# Tuning a nanobody against a Pseudoclavibacter aldolase

Our target is 4-hydroxy-4-methyl-2-oxoglutarate aldolase from Pseudoclavibacter, or possibly one domain of it. The site we are looking at pairs a short helical stretch with a neighbouring loop, and it offers charged, polar and greasy surfaces side by side.

Here is the target: MTEKTDDVLTADLADDRTRPLRSVSSQLRSFGGRPRAHGPVHTLQLFEDNSLLREALSQPGEGRVLVVDAGGSLRRAVMGGDLAELAARSGWAGVLIAGAVRDTVEIAHAAVHVKALGSQPVPTVKRGQGVAGEPIRFLDVEVRPGDWVASDEDGVVFLDQAPER

And here is the starting nanobody: QVQLVESGGGLVQAGGSLRLSCAASGLTSSTYTTGWFRQAPGKEREFVAAILWTGNTYYADSVKGRFTISRDNSKNTQYLQMNSLKPEDTAVYYCAAQTKLAVGQSKYYDYWGQGTQVTVSS

Computed backbone of the complex, before any changes:
Amino acid sequence: MTEKTDDVLTADLADDRTRPLRSVSSQLRSFGGRPRAHGPVHTLQLFEDNSLLREALSQPGEGRVLVVDAGGSLRRAVMGGDLAELAARSGWAGVLIAGAVRDTVEIAHAAVHVKALGSQPVPTVKRGQGVAGEPIRFLDVEVRPGDWVASDEDGVVFLDQAPER
Amino acid sequence: QVQLVESGGGLVQAGGSLRLSCAASGLTSSTYTTGWFRQAPGKEREFVAAILWTGNTYYADSVKGRFTISRDNSKNTQYLQMNSLKPEDTAVYYCAAQTKLAVGQSKYYDYWGQGTQVTVSS
Repeated sequence: MTEKTDDVLTADLADDRTRPLRSVSSQLRSFGGRPRAHGPVHTLQLFEDNSLLREALSQPGEGRVLVVDAGGSLRRAVMGGDLAELAARSGWAGVLIAGAVRDTVEIAHAAVHVKALGSQPVPTVKRGQGVAGEPIRFLDVEVRPGDWVASDEDGVVFLDQAPER
Repeated sequence: QVQLVESGGGLVQAGGSLRLSCAASGLTSSTYTTGWFRQAPGKEREFVAAILWTGNTYYADSVKGRFTISRDNSKNTQYLQMNSLKPEDTAVYYCAAQTKLAVGQSKYYDYWGQGTQVTVSS
């Protein structure tokens, strides 16, 4: 299997002192089948209700990364194997979740980058709670639609726009 | 420029039916969701129903099983079929659309019609 020739590494971005960078301090675990992702940011805020996660991931991803403030809850998983496969199929580069996932074996086989705080077998309700497309607080970082993100084995960093190459 | 025009309101006896239409112009093809809200005199505007990009539908508990929202993309028109109407359904009904994704929260709907009156008599 051929590696991508233009991977963007978070440590290399952090070494470039010419632009401001926001780094996530909290620890996230990698669950998805791809170890790295980068791209334009789309945002989602929800709490123990994955209705709008399904709706957002059903839209064409266009290489974006969905950044999800799930309130840090580990009581209910907001993403499982079906949604990870949907994310891959819809063209999302990645999904970053301040919350929990389940079906971690299935998620590991999906061709998409997934990070979350942890795993939880218990699912959410589906009552349409949440909002996509607004500024959010993702763990310790403010994140806006149209920001740019890179996520890899070393962490998650946000920029105001895509880096020049 | 986005415009929404409701039609189909009127007077109907309890137990009857009405179909509301919302004709949209100026919408882009992206992530618009559409829905209906209603406002009775002296009450706050409340969510009724929404149909999202995927075609998934959401309803207020007070109308589940009686109302059906649908969409005809070829006509840029969405419909609210209201069956088994009750006097409590009397309100001005507003069509609304949004560029953000937030079901049931009126503050996230960017575009609103002028409203159509529905009156359900005993």

Residues are numbered sequentially along each chain, with no antibody numbering scheme. Every structure and every outcome you will meet is a computer prediction, and none has been measured.

At the outset, the binder's CDR2 loop lies against the target's helix around Glu55, while CDR3 reaches from that helix to the target's Val131, Ala132 and Glu134. We compare each mutant with the template, meaning the best design so far. All changes are to the binder.

## L101S

Leu101, in CDR3, packs against the target's Leu52, Glu55 and Ala132, and its backbone hydrogen-bonds to that of Ala132. With serine here, predicted affinity falls sharply, and the template stays.

The mutant has no reliable binding position. Serine is small and polar, so it probably leaves bare the greasy surface that leucine covers.

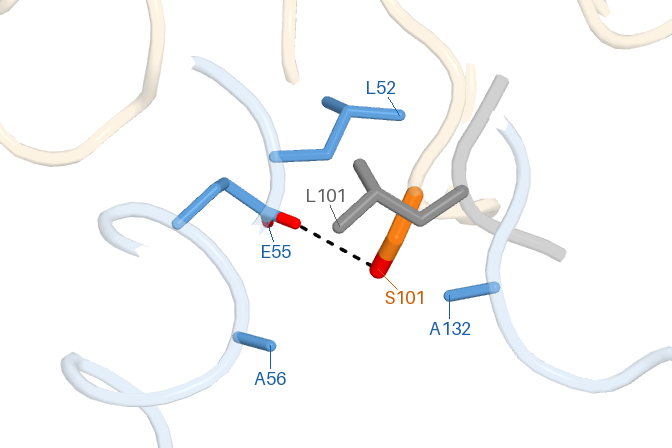
L101S beside the target's Leu52, Glu55, Ala56 and Ala132, with the old side chain in gray, the new one in orange and target residues in blue. Dashes in these pictures mark polar contacts in a single prediction; the description keeps to bonds found in a majority of the models.

## K100R + L101E

Binder Lys100 rests on the target's Glu134 and forms a salt bridge with it, while Leu101 sits between helix and loop. Changing both brings a large predicted loss, so neither is kept.

No convincing complex emerges. Arginine preserves the positive charge, which makes glutamate the likelier culprit: it would bury an acid beside the target's Glu55. The pair alone cannot settle that.

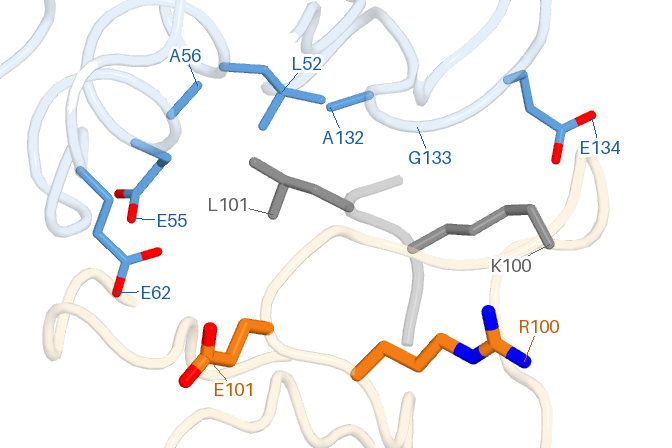
K100R + L101E laid onto the template's pose, near the target's Leu52, Glu55, Ala132 and Glu134.

## Y32R + N56S

Tyr32, in CDR1, has no consistent contact with the target, and Asn56, in CDR2, hydrogen-bonds to the target's Glu55. Predicted binding is stronger, and this mutant becomes the template.

Arg32 just brushes the target's Gln59, and Ser56 keeps the bond to Glu55. Nearby, binder Tyr58 gains packing on Ser51 and a hydrogen bond to Glu55, while binder Thr54 stops packing on Glu55. CDR2 may be settling more comfortably, though we cannot credit either change separately.

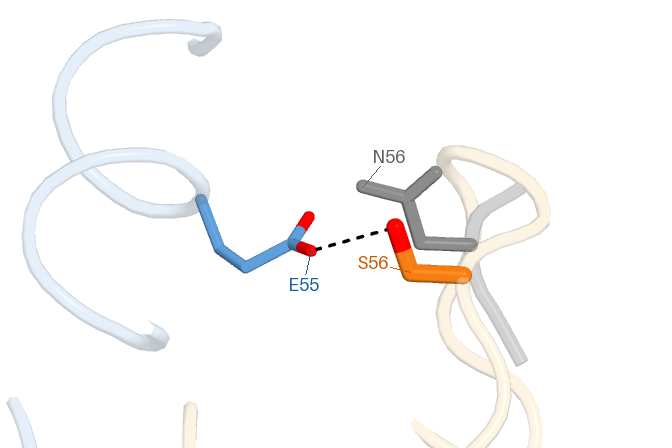
N56S next to the target's Glu55.

## A102P

Ala102, in CDR3, lies against the target's Val131. Proline in its place makes predicted binding much weaker, and we keep alanine.

The binder's placement becomes uncertain. Proline restricts the backbone and removes its amide hydrogen, which could distort the loop right beside residue 101's backbone bond to the target.

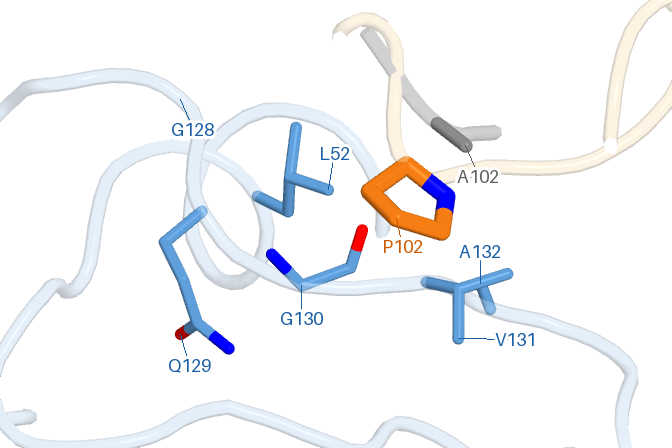
A102P laid onto the template's pose, near the target's Gly130, Val131 and Ala132.

## G104R

Gly104, further along CDR3, makes no lasting contact with the target. Arginine gives a predicted gain and joins the template.

It hydrogen-bonds to the backbone of the target's Arg127. You might expect two arginines to repel, but a long side chain can reach a backbone carbonyl, and that added link plausibly explains the gain.

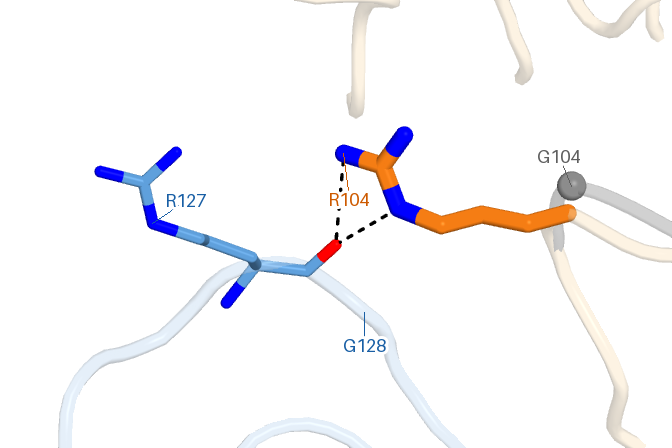
G104R beside the target's Arg127 and Gly128.

## L101F

In the current template, Leu101 touches the target's Ala56 as well as Leu52, Glu55 and Ala132. When it becomes phenylalanine, predicted affinity falls steeply, so leucine stays.

Phe101 touches the same residues and keeps the backbone bond, so the contacts do not explain the loss. Perhaps a broad, rigid ring fits this space poorly.

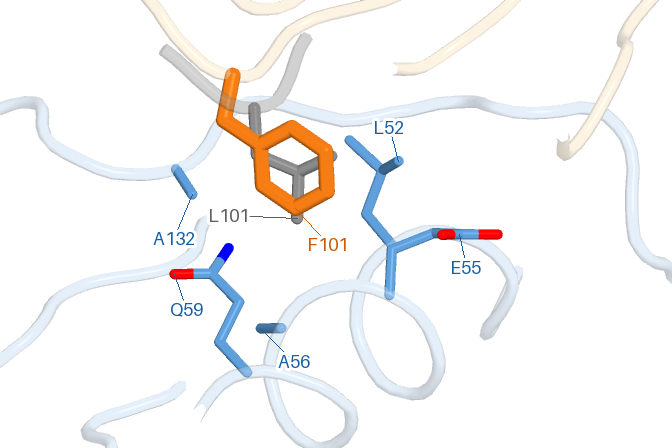
L101F among the target's Leu52, Glu55, Ala56, Gln59 and Ala132.

## Y58K + A102Q

Binder Tyr58 packs on the target's Ser51, Arg127 and Gly128 and hydrogen-bonds to Glu55, while Ala102 meets Val131. The result is a large predicted loss, and the template is unchanged.

This mutant cannot be placed with confidence. Lysine trades a flat ring for a positive charge near the target's Arg127, and glutamine brings polar bulk to Val131. Either could be responsible.

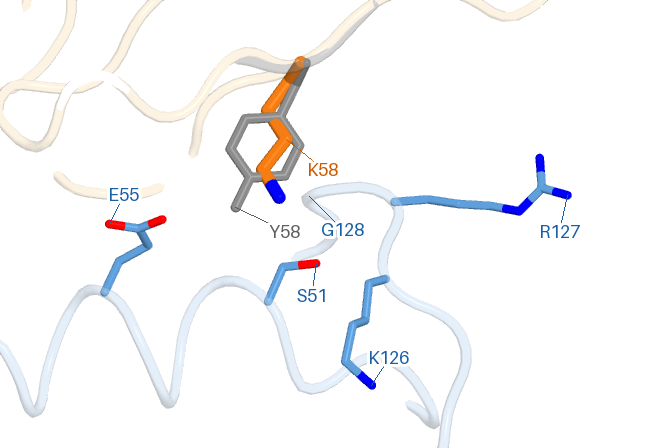
Y58K laid onto the template's pose, near the target's Ser51, Glu55, Arg127 and Gly128.

## L101F + A102V

Leu101 sits between the target's helix and Ala132, with Ala102 next door on Val131. Enlarging both leaves predicted binding far weaker, and we drop the pair.

There is no dependable bound arrangement. Phenylalanine is already costly alone, so we learn little about valine beyond its failure to compensate.

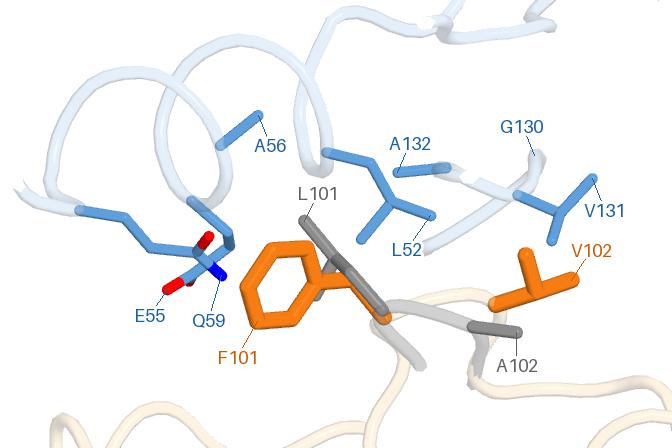
L101F + A102V laid onto the template's pose, near the target's Leu52, Glu55, Val131 and Ala132.

## L101W + R104L

Here the changes replace Leu101, which packs on the target's helix and Ala132, and Arg104, which bonds to the backbone of Arg127. Predicted affinity falls a long way, and both original residues stay.

The binder shifts, neither new residue holds a consistent contact, and binder Trp53 loses its packing on the target's Ser58. Tryptophan is probably too bulky, and leucine's side chain cannot make arginine's hydrogen bond, but their effects are entangled.

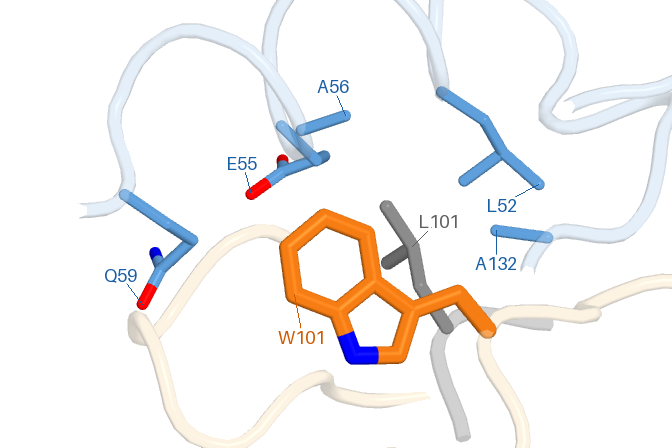
L101W with the target's Leu52, Glu55, Ala56, Gln59 and Ala132.

## Q98S

Gln98, early in CDR3, has no regular partner on the target. With serine, predicted affinity rises, and we carry the change forward.

Ser98 has no such partner either, so contacts offer no explanation. A smaller side chain might help the loop take its bound shape, but that is a guess.

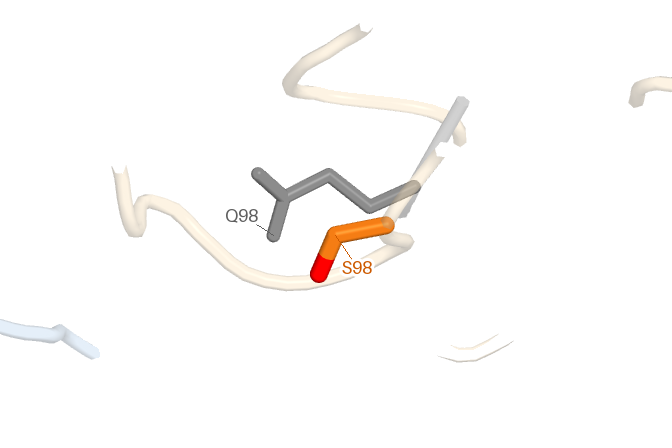
Q98S, with no target residue near enough to be drawn.

## R32H + Y58L

Binder Arg32 grazes the target's Gln59, and Tyr58 now packs on Ser51, Arg127 and Gly128 without its earlier hydrogen bond. This pair produces a large predicted loss and is set aside.

No trustworthy pose is found. Since Arg32 contributes so little contact, losing the ring at 58 seems the likelier cause, although histidine may share the blame.

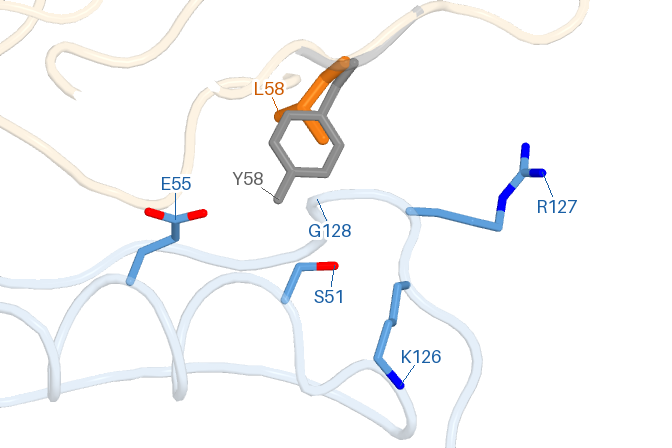
Y58L laid onto the template's pose, near the target's Ser51, Glu55, Arg127 and Gly128.

## Y58I + L101V

Tyr58 covers the target's Ser51, Arg127 and Gly128, and Leu101 covers Leu52, Glu55, Ala56 and Ala132. With both replaced, predicted binding is much weaker, and the template holds.

The complex is poorly defined. Both new side chains are greasy but smaller: isoleucine lacks a flat face, and valine may be too short to fill leucine's space.

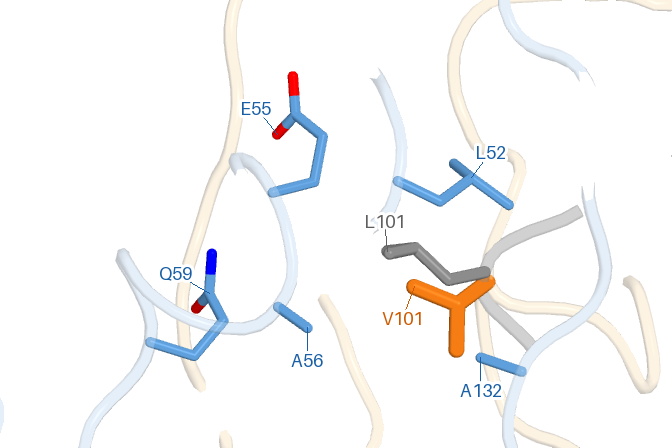
L101V with the target's Leu52, Glu55, Ala56, Gln59 and Ala132.

## Y58F + L101I

We start from the same residues, Tyr58 by the target's Ser51, Arg127 and Gly128, and Leu101 between the helix and Ala132. This time we get a predicted gain, and both changes enter the template.

Phe58 keeps tyrosine's packing, suggesting that the ring matters more than the hydroxyl. Ile101 still touches the target's Leu52, Glu55 and Ala56 and trades packing on Ala132 for Gln59, while keeping the backbone bond to Ala132. Leucine's volume with different branching may suit the helix, though either change could supply the gain.

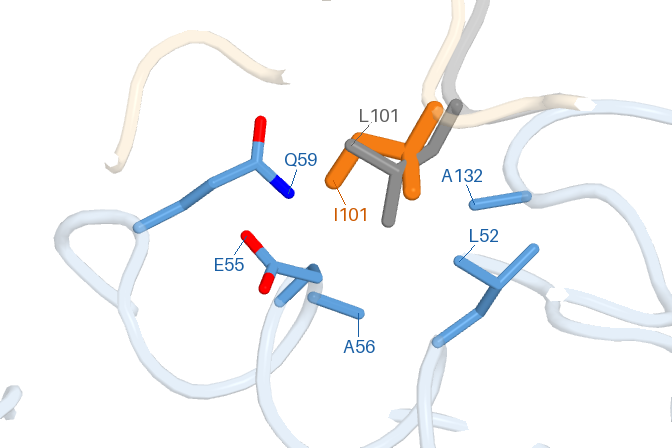
L101I among the target's Leu52, Glu55, Ala56, Gln59 and Ala132.

## R104G

Binder Arg104 hydrogen-bonds to the backbone of the target's Arg127, while also lying close to that residue's positive charge. On returning to glycine, predicted affinity falls heavily, so arginine remains.

The binder loses its well-defined position. Apparently the hydrogen bond outweighs the repulsion, and glycine may also loosen the loop. Both directions of this swap favor arginine.

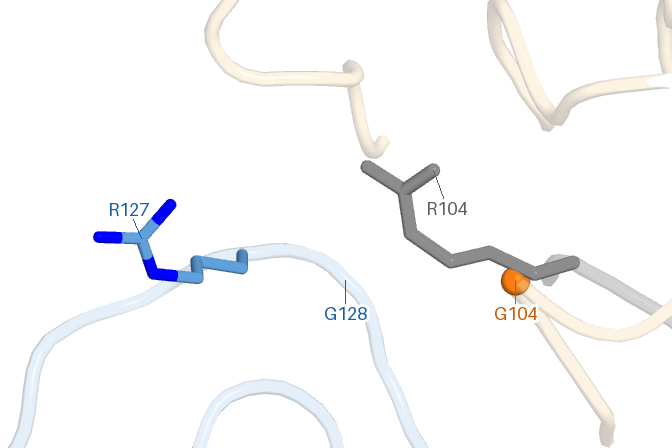
R104G beside the target's Arg127 and Gly128.

## Y108F

Tyr108, late in CDR3, packs against the target's Val131 and Glu134. Predicted binding is essentially unchanged with phenylalanine, and the template keeps tyrosine.

Phe108 makes the same contacts, so the hydroxyl appears to add little.

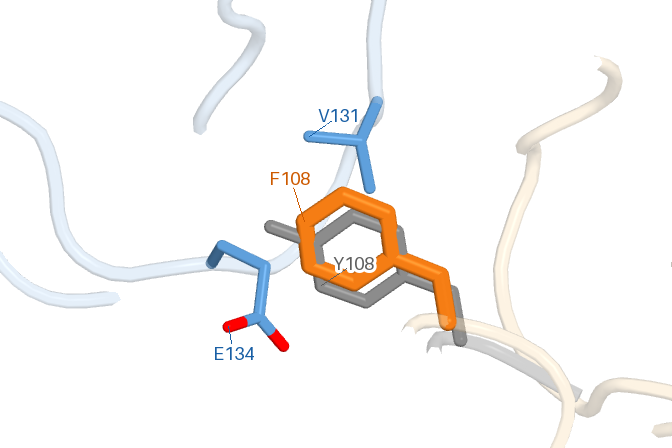
Y108F against the target's Val131 and Glu134.

## T54S + Y108L

Binder Thr54 hydrogen-bonds to the target's Glu55 and once more packs on it, while Tyr108 rests on Val131 and Glu134. Together the changes cause a large predicted loss, and neither is adopted.

Ser54 keeps the hydrogen bond but loses the packing, and Leu108 still touches both of tyrosine's partners. The missing methyl group, the missing ring or both could account for a poorer fit.

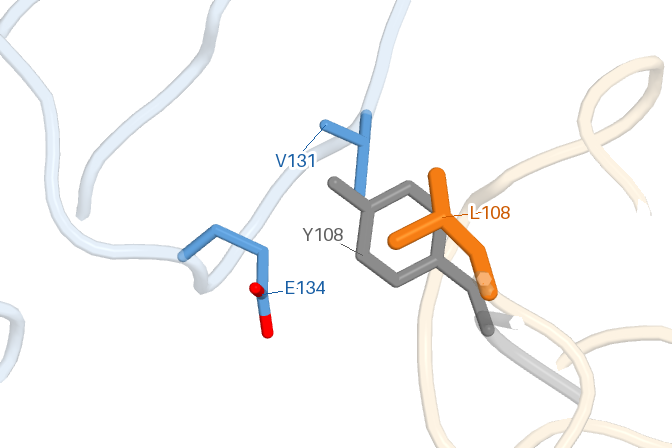
Y108L against the target's Val131 and Glu134.

## T54R + V103S

Thr54 grips the target's Glu55, and Val103, in CDR3, packs on the target's Gly128. Predicted binding is far weaker, and the template stands.

The mutant finds no secure placement. Arginine could in principle pair with Glu55, but it may be too long for threonine's spot, while serine gives up valine's greasy contact. We cannot separate the two.

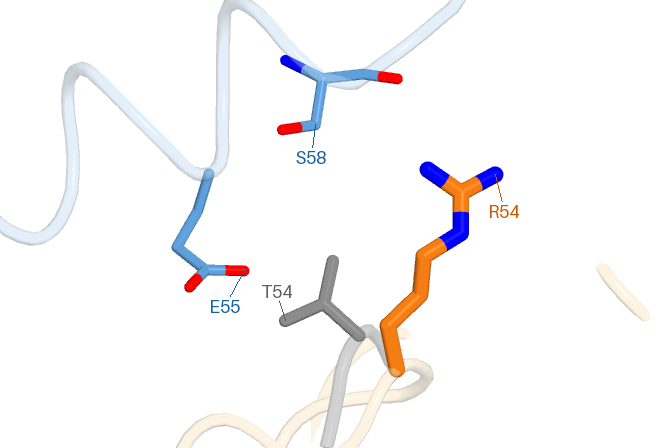
T54R laid onto the template's pose, near the target's Glu55 and Ser58.

## The resulting design

The best design overall carries Y32R + N56S + Y58F + Q98S + L101I + G104R. Its predicted binding is much stronger than the starting nanobody's, and its interface is modelled with confidence.

Its sequence is: QVQLVESGGGLVQAGGSLRLSCAASGLTSSTRTTGWFRQAPGKEREFVAAILWTGSTFYADSVKGRFTISRDNSKNTQYLQMNSLKPEDTAVYYCAASTKIAVRQSKYYDYWGQGTQVTVSS

In this complex, binder Arg32 hydrogen-bonds to the target's Gln59, and Asp61, in the binder's framework, forms a salt bridge with the target's Arg127.

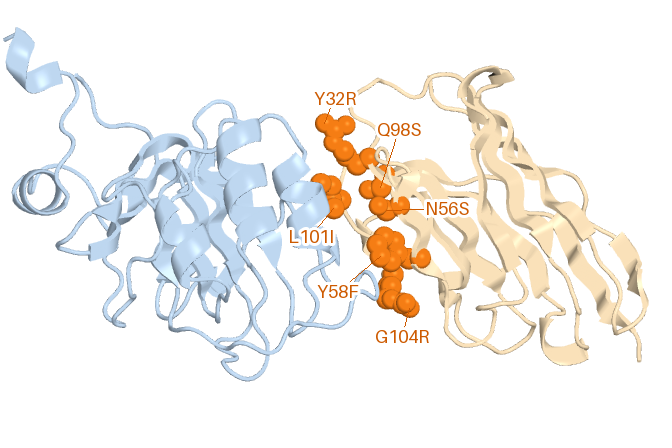
The whole final complex, with the target in pale blue, the binder in pale orange and side chains that differ from the start as orange spheres.

## What this target wants from a binder

Above all, the predictions favor a medium-sized aliphatic side chain, leucine or isoleucine, at binder position 101, packed on the target's helix with its backbone bonded to Ala132. Serine and phenylalanine each bring a large predicted loss there, as do the pairs containing glutamate, valine or tryptophan.

Along the target's loop, they favor alanine over proline at binder position 102, and arginine at 104 to reach the backbone of Arg127. Binder Val103 covers Gly128 and Lys100 pairs with Glu134, though neither is tested alone. At 108, tyrosine and phenylalanine serve about equally.

On the helix side, the favored designs offer Glu55 short hydrogen-bond donors, binder Thr54 and Ser56, with the binder's Leu52 and Trp53 packing alongside. They also keep an aromatic ring at 58: every mutant without it has much weaker predicted binding, although each carries a second change. Arg32 arrives as half of a favorable pair, and Ser98 helps without any steady target contact.

So the predictions favor preserving size and shape in the core and adding polar links around it, while avoiding bulk or polarity at 101, proline at 102 and glycine at 104.